# Nanobody substitutions against a bacterial thiamine-binding protein domain-containing protein

Target sequence: MQVSIDISLYPLNEKFIPLIDDFIRDLKKYKNIEVRINSMSTQLFGEFDDLMTILKIEIEKTFKKEMNSVLNLKIVNGDSRRYD

Starting nanobody, numbered sequentially along the chain: QVQLVESGGGLVQAGGSLRLSCAASGRTSNIQIMGWFRQAPGKEREIVGAIIDEINFNYYADSVRGRVTISRDYAQNTVYLQMNSLKPEDTAVYYCAAMQLYRYSSGGRASGRSYWGQGTQVTVSS

Computed backbone of the complex, before any changes:
Amino acid sequence: MQVSIDISLYPLNEKFIPLIDDFIRDLKKYKNIEVRINSMSTQLFGEFDDLMTILKIEIEKTFKKEMNSVLNLKIVNGDSRRYD
Amino acid sequence: QVQLVESGGGLVQAGGSLRLSCAASGRTSNIQIMGWFRQAPGKEREIVGAIIDEINFNYYADSVRGRVTISRDYAQNTVYLQMNSLKPEDTAVYYCAAMQLYRYSSGGRASGRSYWGQGTQVTVSS
């Protein structure tokens, strides 16, 4: 099942930029998803099971670095790239 | 640039309440996070509570959850921290902070700035 995800990370620490950069960089390493970045958000595209597996790993890793973080997700059923 | 001015600190007995205010001025339209941090002597600065406007969400640290409320007056461009049931361990300098995220140069890197007030002392006596 193909999904599209809009994701935003809000580290509540004065050193928030490196944490966001690390998170995005690590997401981009996965070959079975696509990461698109715009001025408003980070977008992920791929199979639902693949994305959930990746997000579990990368969110947990990021929260262990900064426990006081908020991560916001919107998940759309289907591939929103065809509406670009 | 953004200027932040805190007020409302002081001495209070345990169990008491205080309301902190943070007046913001300057170029405030691009701030995604406004909130309060605190620093006790010999400790790192830590989050107390924050407003994340773009997702309509208020965050509270576990150590203060249930005892503090953060709010914003958009007309006055002011953020408040209402603190109730204060404990001696709440003694700290409290800082107002604003965080500006400029997402995404052409290289996909995050950028941004944080702005900080000069702090207001809160002392809770036993």

All structures and effects described here are computed predictions, not measurements.

## 1. I33->Y and M99->V

The nanobody's I33, in CDR1, touches target Y10 and L12, while M99, in CDR3, rests on target F16. The mutant is predicted to boost binding and becomes the template.

Y33 keeps only L12, V99 keeps F16, and binder Y102 and R103 gain target S39 and S8. The larger ring or the more compact valine may seat CDR3 better, but their effects cannot be separated.

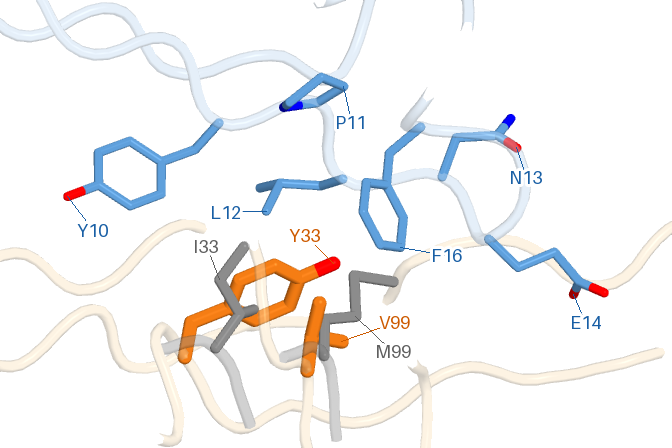
I33->Y and M99->V near target Y10, L12 and F16, with old side chains gray, new ones orange and target residues blue. Dashes in these pictures mark polar contacts in a single prediction; the discussion ignores those that don't recur across predictions.

## 2. E54->V and Y104->L

E54, in CDR2, packs against target Y10 and hydrogen-bonds to it. Y104, in CDR3, lies on target I37 and N38. Predicted binding is weaker, so the template stays.

V54 still meets Y10 but has no polar side chain for the bond, and L104 only grazes I37. Either loss could be responsible.

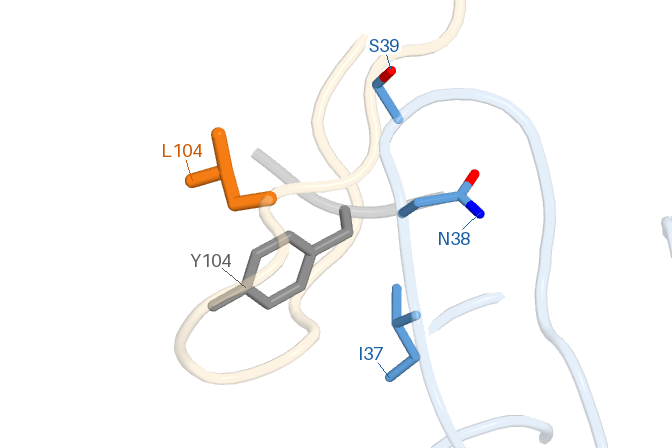
Y104->L beside target I37, N38 and S39.

## 3. R103->G and Y104->G

R103, in CDR3, touches target S8 and S41, hydrogen-bonds to the L9 backbone and pairs its own backbone with that of S39. Y104 covers target I37 and N38. Removing both side chains is expected to hurt.

The glycines hardly reach the target, and binder L101 loses target I20. Besides shedding contact surface, two adjacent glycines probably loosen the loop.

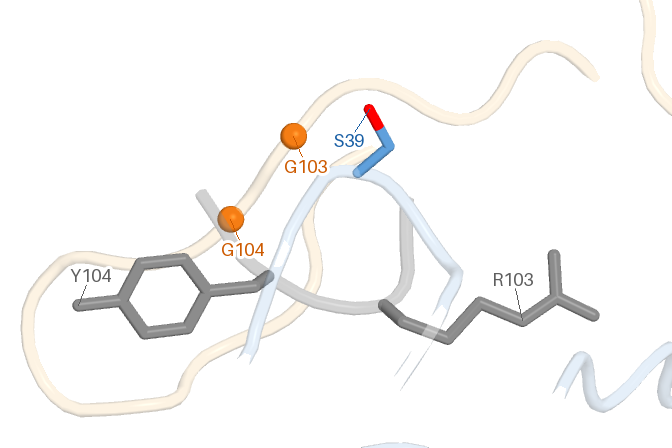
R103->G and Y104->G near target S39, with the old binder laid onto the new pose.

## 4. L101->Y and Y104->D

L101, in CDR3, sits against the target's helical F16 and I20, and Y104 against I37 and N38. This pair is predicted to diminish binding.

Y101 keeps both partners and adds a hydrogen bond to the target L9 backbone, but D104 makes no lasting contact. A short, charged side chain is probably a poor cover for I37, though the ring at 101 may also carry a cost.

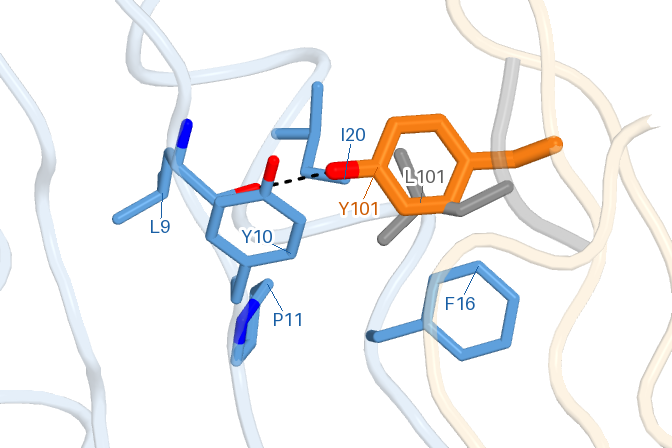
L101->Y among target L9, F16 and I20.

## 5. Y33->I and R109->S

Y33 rests on target L12, while R109, in CDR3, only brushes target D21 in this template. Predicted binding is much weaker.

I33 touches Y10 and L12, and S109 remains marginal at D21. Binder A50 loses target L12, and Y59 loses V70. The tyrosine may help position CDR2, although giving up a positive charge near D21 could matter too.

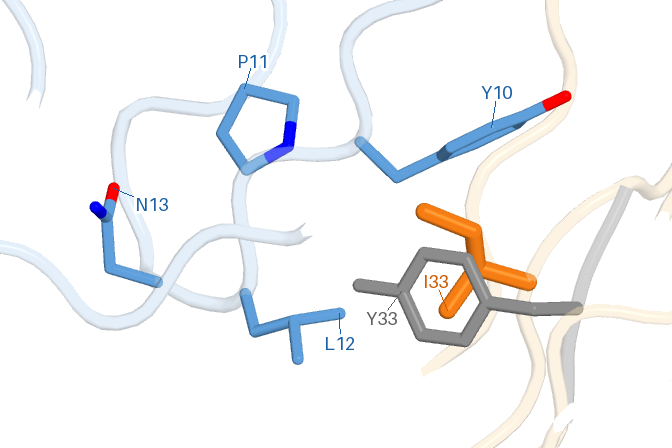
Y33->I beside target Y10 and L12.

## 6. I52->V and A110->R

I52, in CDR2, contacts target Y10 and V70. A110, in CDR3, touches target I20 and hydrogen-bonds to D21 through its backbone. The substitutions are expected to hurt badly.

The nanobody cannot be placed reliably, so the cause is uncertain. Arginine may crowd a spot suited to alanine, or valine may underfill the space by Y10.

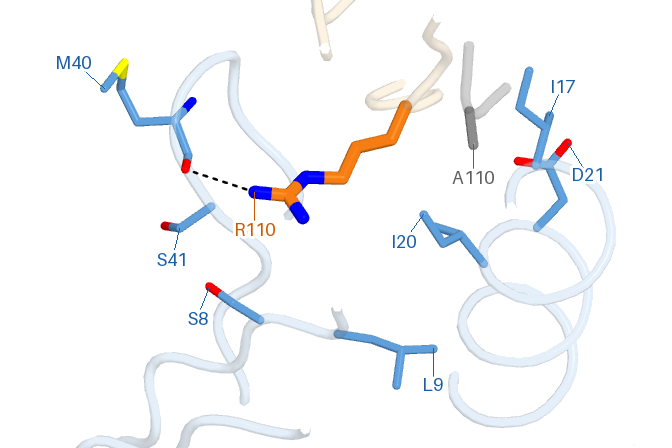
A110->R near target I17, I20 and D21.

## 7. E54->M and G112->M

E54 hydrogen-bonds to target Y10, and G112, in CDR3, lies at the fringe of target F16 and I17. The mutant is predicted to diminish binding sharply.

M112 packs against F16 and I17, but binder L101 loses F16, and Y59 loses target N68. M54 only skims target Y10 and M40. The lost hydrogen bond, or new bulk displacing existing contacts, could explain the drop.

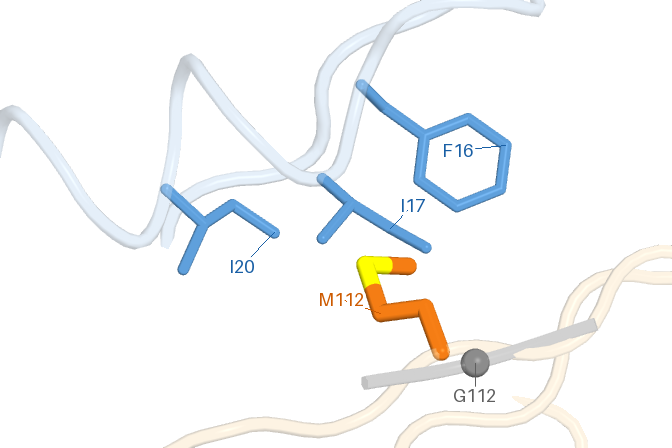
G112->M against target F16, I17 and I20.

## 8. Q32->N and L101->M

Q32, in CDR1, touches target M40, and L101 contacts target F16 and I20. Predicted binding is stronger, and this mutant becomes the template.

M101 keeps both partners and extends to target Y10 and P11, while binder R109 settles against D21. N32 makes only a glancing contact with Y10. Flexible, unbranched methionine plausibly fits between the target's strand and helix, though neither substitution is tested alone.

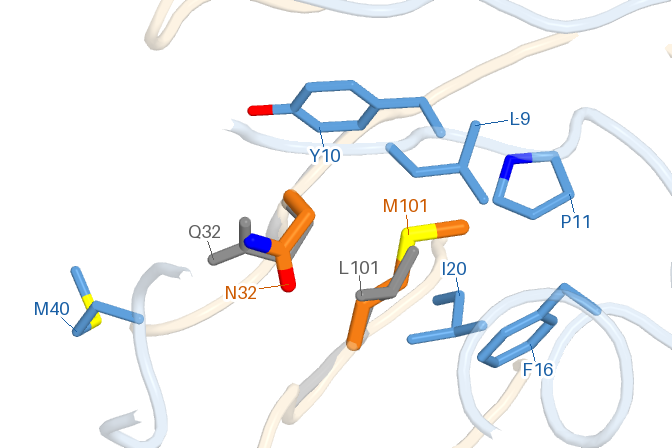
L101->M and Q32->N with target Y10, P11, F16, I20 and M40.

## 9. F57->H and V99->L

F57, in CDR2, lies on target V70, and V99 on target F16. Together, the substitutions are expected to hurt considerably.

Both new residues keep their partners, but binder A50 loses target L12, M101 loses P11, and R45 no longer packs on E14. Leucine may nudge its neighbors out of place, or histidine may be too polar for V70.

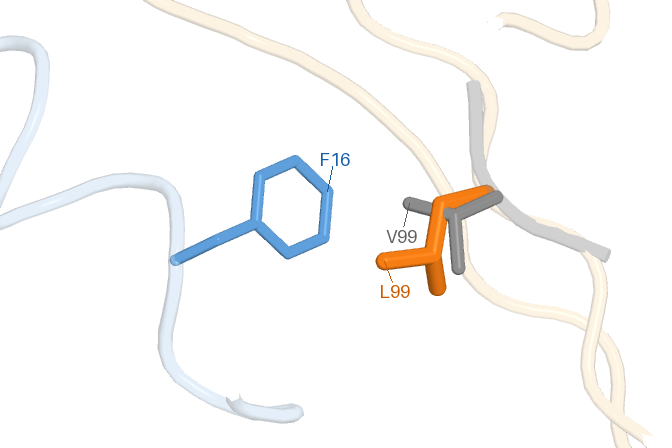
V99->L beside target F16.

## 10. E54->M and Y59->L

E54 bonds to target Y10. Y59, in CDR2, spans target L12, N68 and V70 and hydrogen-bonds to N68. Predicted binding is far weaker.

No dependable arrangement of the complex emerges. Neither new side chain can supply the original hydrogen bond, so the mutant may lose two anchors at once.

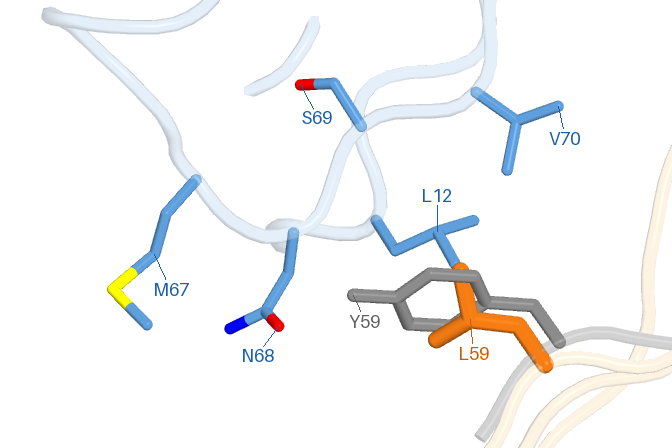
Y59->L near target L12, N68 and V70.

## 11. I55->L and F57->Y

I55, in CDR2, touches target Y10 and N72, while F57 covers target V70. Predicted binding is essentially unchanged, and the template stays.

L55 and Y57 keep the same partners. These sites appear to tolerate close substitutes that preserve an aliphatic chain and a six-membered ring.

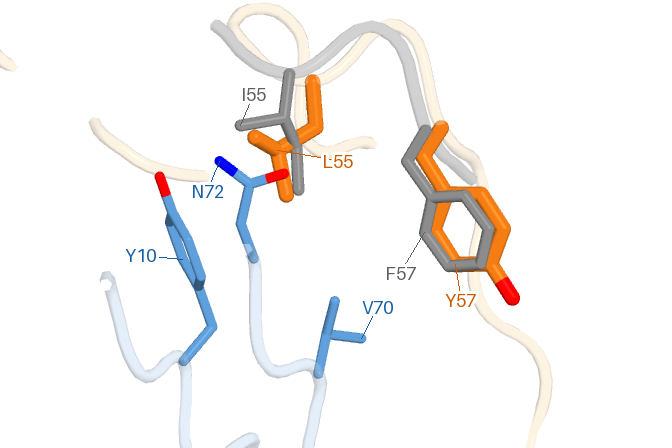
I55->L and F57->Y against target Y10, V70 and N72.

## 12. Y33->L and I52->R

Y33 contacts target L12, and I52 meets target Y10 and V70. A steep fall in binding is predicted.

The binder's position is too uncertain to assign contacts. Arginine would bring a charge into a hydrophobic patch, and losing the ring at 33 may add to the damage.

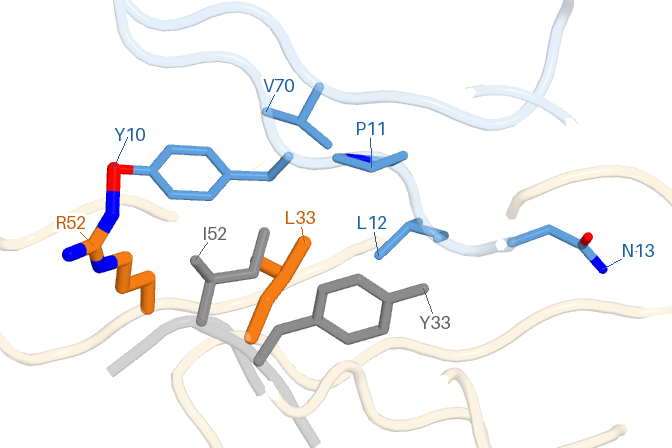
Y33->L and I52->R near target Y10, L12 and V70.

## 13. I55->H and G112->V

I55 rests against target Y10 and N72, while G112 just reaches target F16 and I17. This mutant is expected to hurt binding severely.

The prediction does not settle on a binding mode. Histidine may suit Y10 less well than an aliphatic chain, or position 112 may need glycine's small size and backbone freedom, as mutant 7 also suggests.

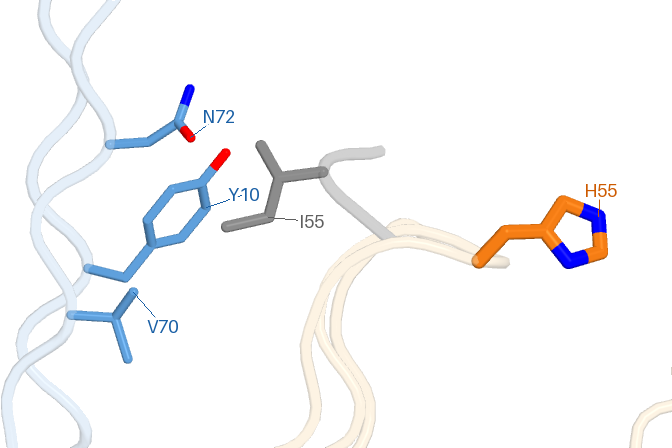
I55->H near target Y10, V70 and N72, with the mutant laid onto the earlier design's pose.

## 14. M101->H and R103->Y

M101 contacts target Y10, P11, F16 and I20. In this template, R103 touches target I20 and I24 and bonds to the L9 and S39 backbones. The two rings are predicted to diminish binding.

H101 keeps only F16 and I20. Y103 retains the L9 bond and both isoleucines and adds I37, but the S39 pairing is gone. Rigid rings may follow this surface less well than flexible chains.

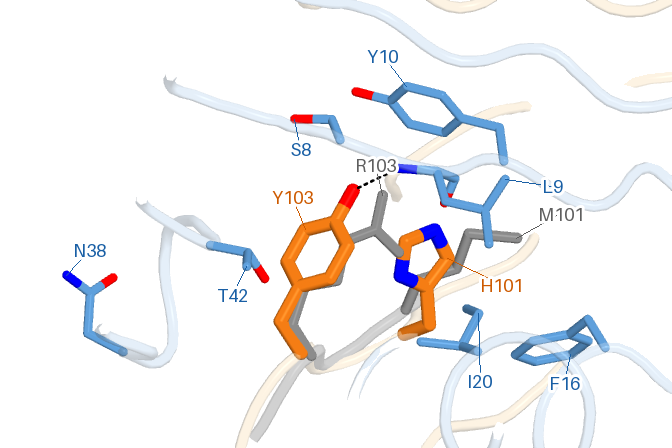
R103->Y and M101->H among target L9, Y10, F16 and I20.

## 15. Y33->I and R103->L

Y33 sits on target L12, while R103 bonds to target L9 and S39 and contacts I20 and I24. Predicted binding comes out much weaker.

I33 touches only target Y10, and L103 only S41, with both hydrogen bonds gone. Binder A50 loses L12, as in mutant 5, which again hints that Y33 supports the packing around that leucine.

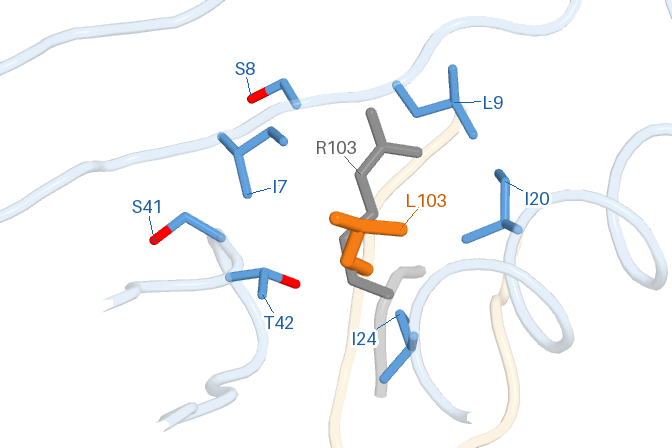
R103->L near target L9, I20, I24 and S41.

## 16. M101->V and R109->S

M101 reaches target Y10, P11, F16 and I20, and R109 forms a salt bridge with target D21. The change is expected to hurt, and the template stands.

V101 touches only F16, and S109 scarcely meets D21. Both side chains are probably too short, and serine also lacks the complementary charge.

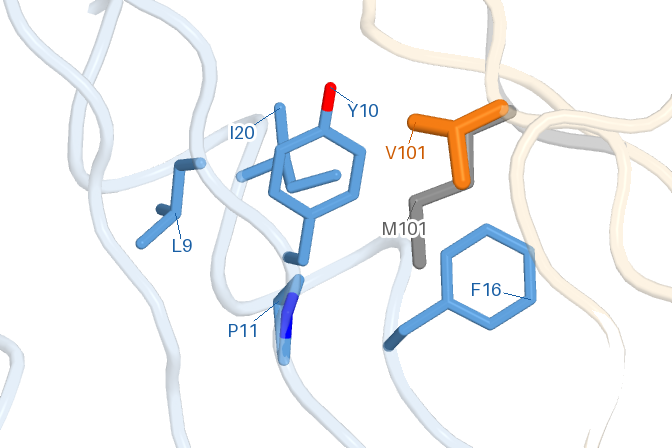
M101->V near target Y10, P11, F16 and I20.

## What the predictions favor

The best design is mutant 8, carrying Q32->N, I33->Y, M99->V and L101->M. Its predicted binding is far stronger than that of the starting nanobody, with moderate confidence in the modelled interface.

Final sequence: QVQLVESGGGLVQAGGSLRLSCAASGRTSNINYMGWFRQAPGKEREIVGAIIDEINFNYYADSVRGRVTISRDYAQNTVYLQMNSLKPEDTAVYYCAAVQMYRYSSGGRASGRSYWGQGTQVTVSS

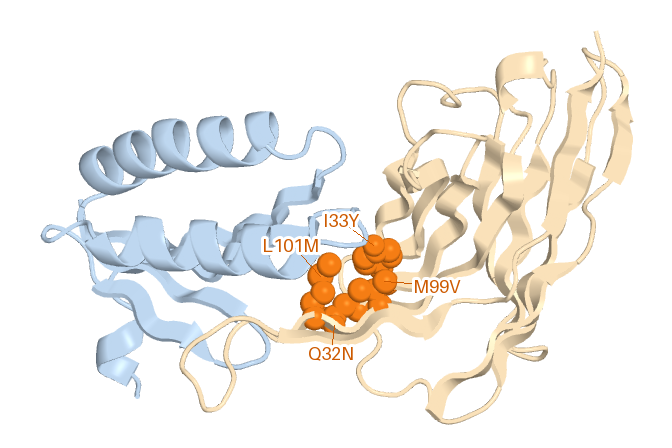
The final complex, with the target pale blue, the binder pale orange and side chains that differ from the start as orange spheres.

Because every substitution comes paired, individual preferences are inferences. Around target Y10, L12 and V70, the predictions favor hydrophobic packing: tyrosine at binder position 33, isoleucine at 52, isoleucine or leucine at 55, and phenylalanine or tyrosine at 57. Binder E54 and Y59 add hydrogen bonds to target Y10 and N68. The unvaried F37, I47 and A50 also surround target L12, while R45 pairs with target E14.

In CDR3, the predictions favor compact valine at 99 against target F16 and flexible methionine at 101, reaching from Y10 to I20. They also favor R103 for bonds to the target backbone, Y104 over target I37, and R109 opposite target D21.

They disfavor added bulk at binder positions 110 and 112, charge at 52, histidine at 55 or 57, and purely hydrophobic replacements for the hydrogen-bonding residues at 54, 59 and 103.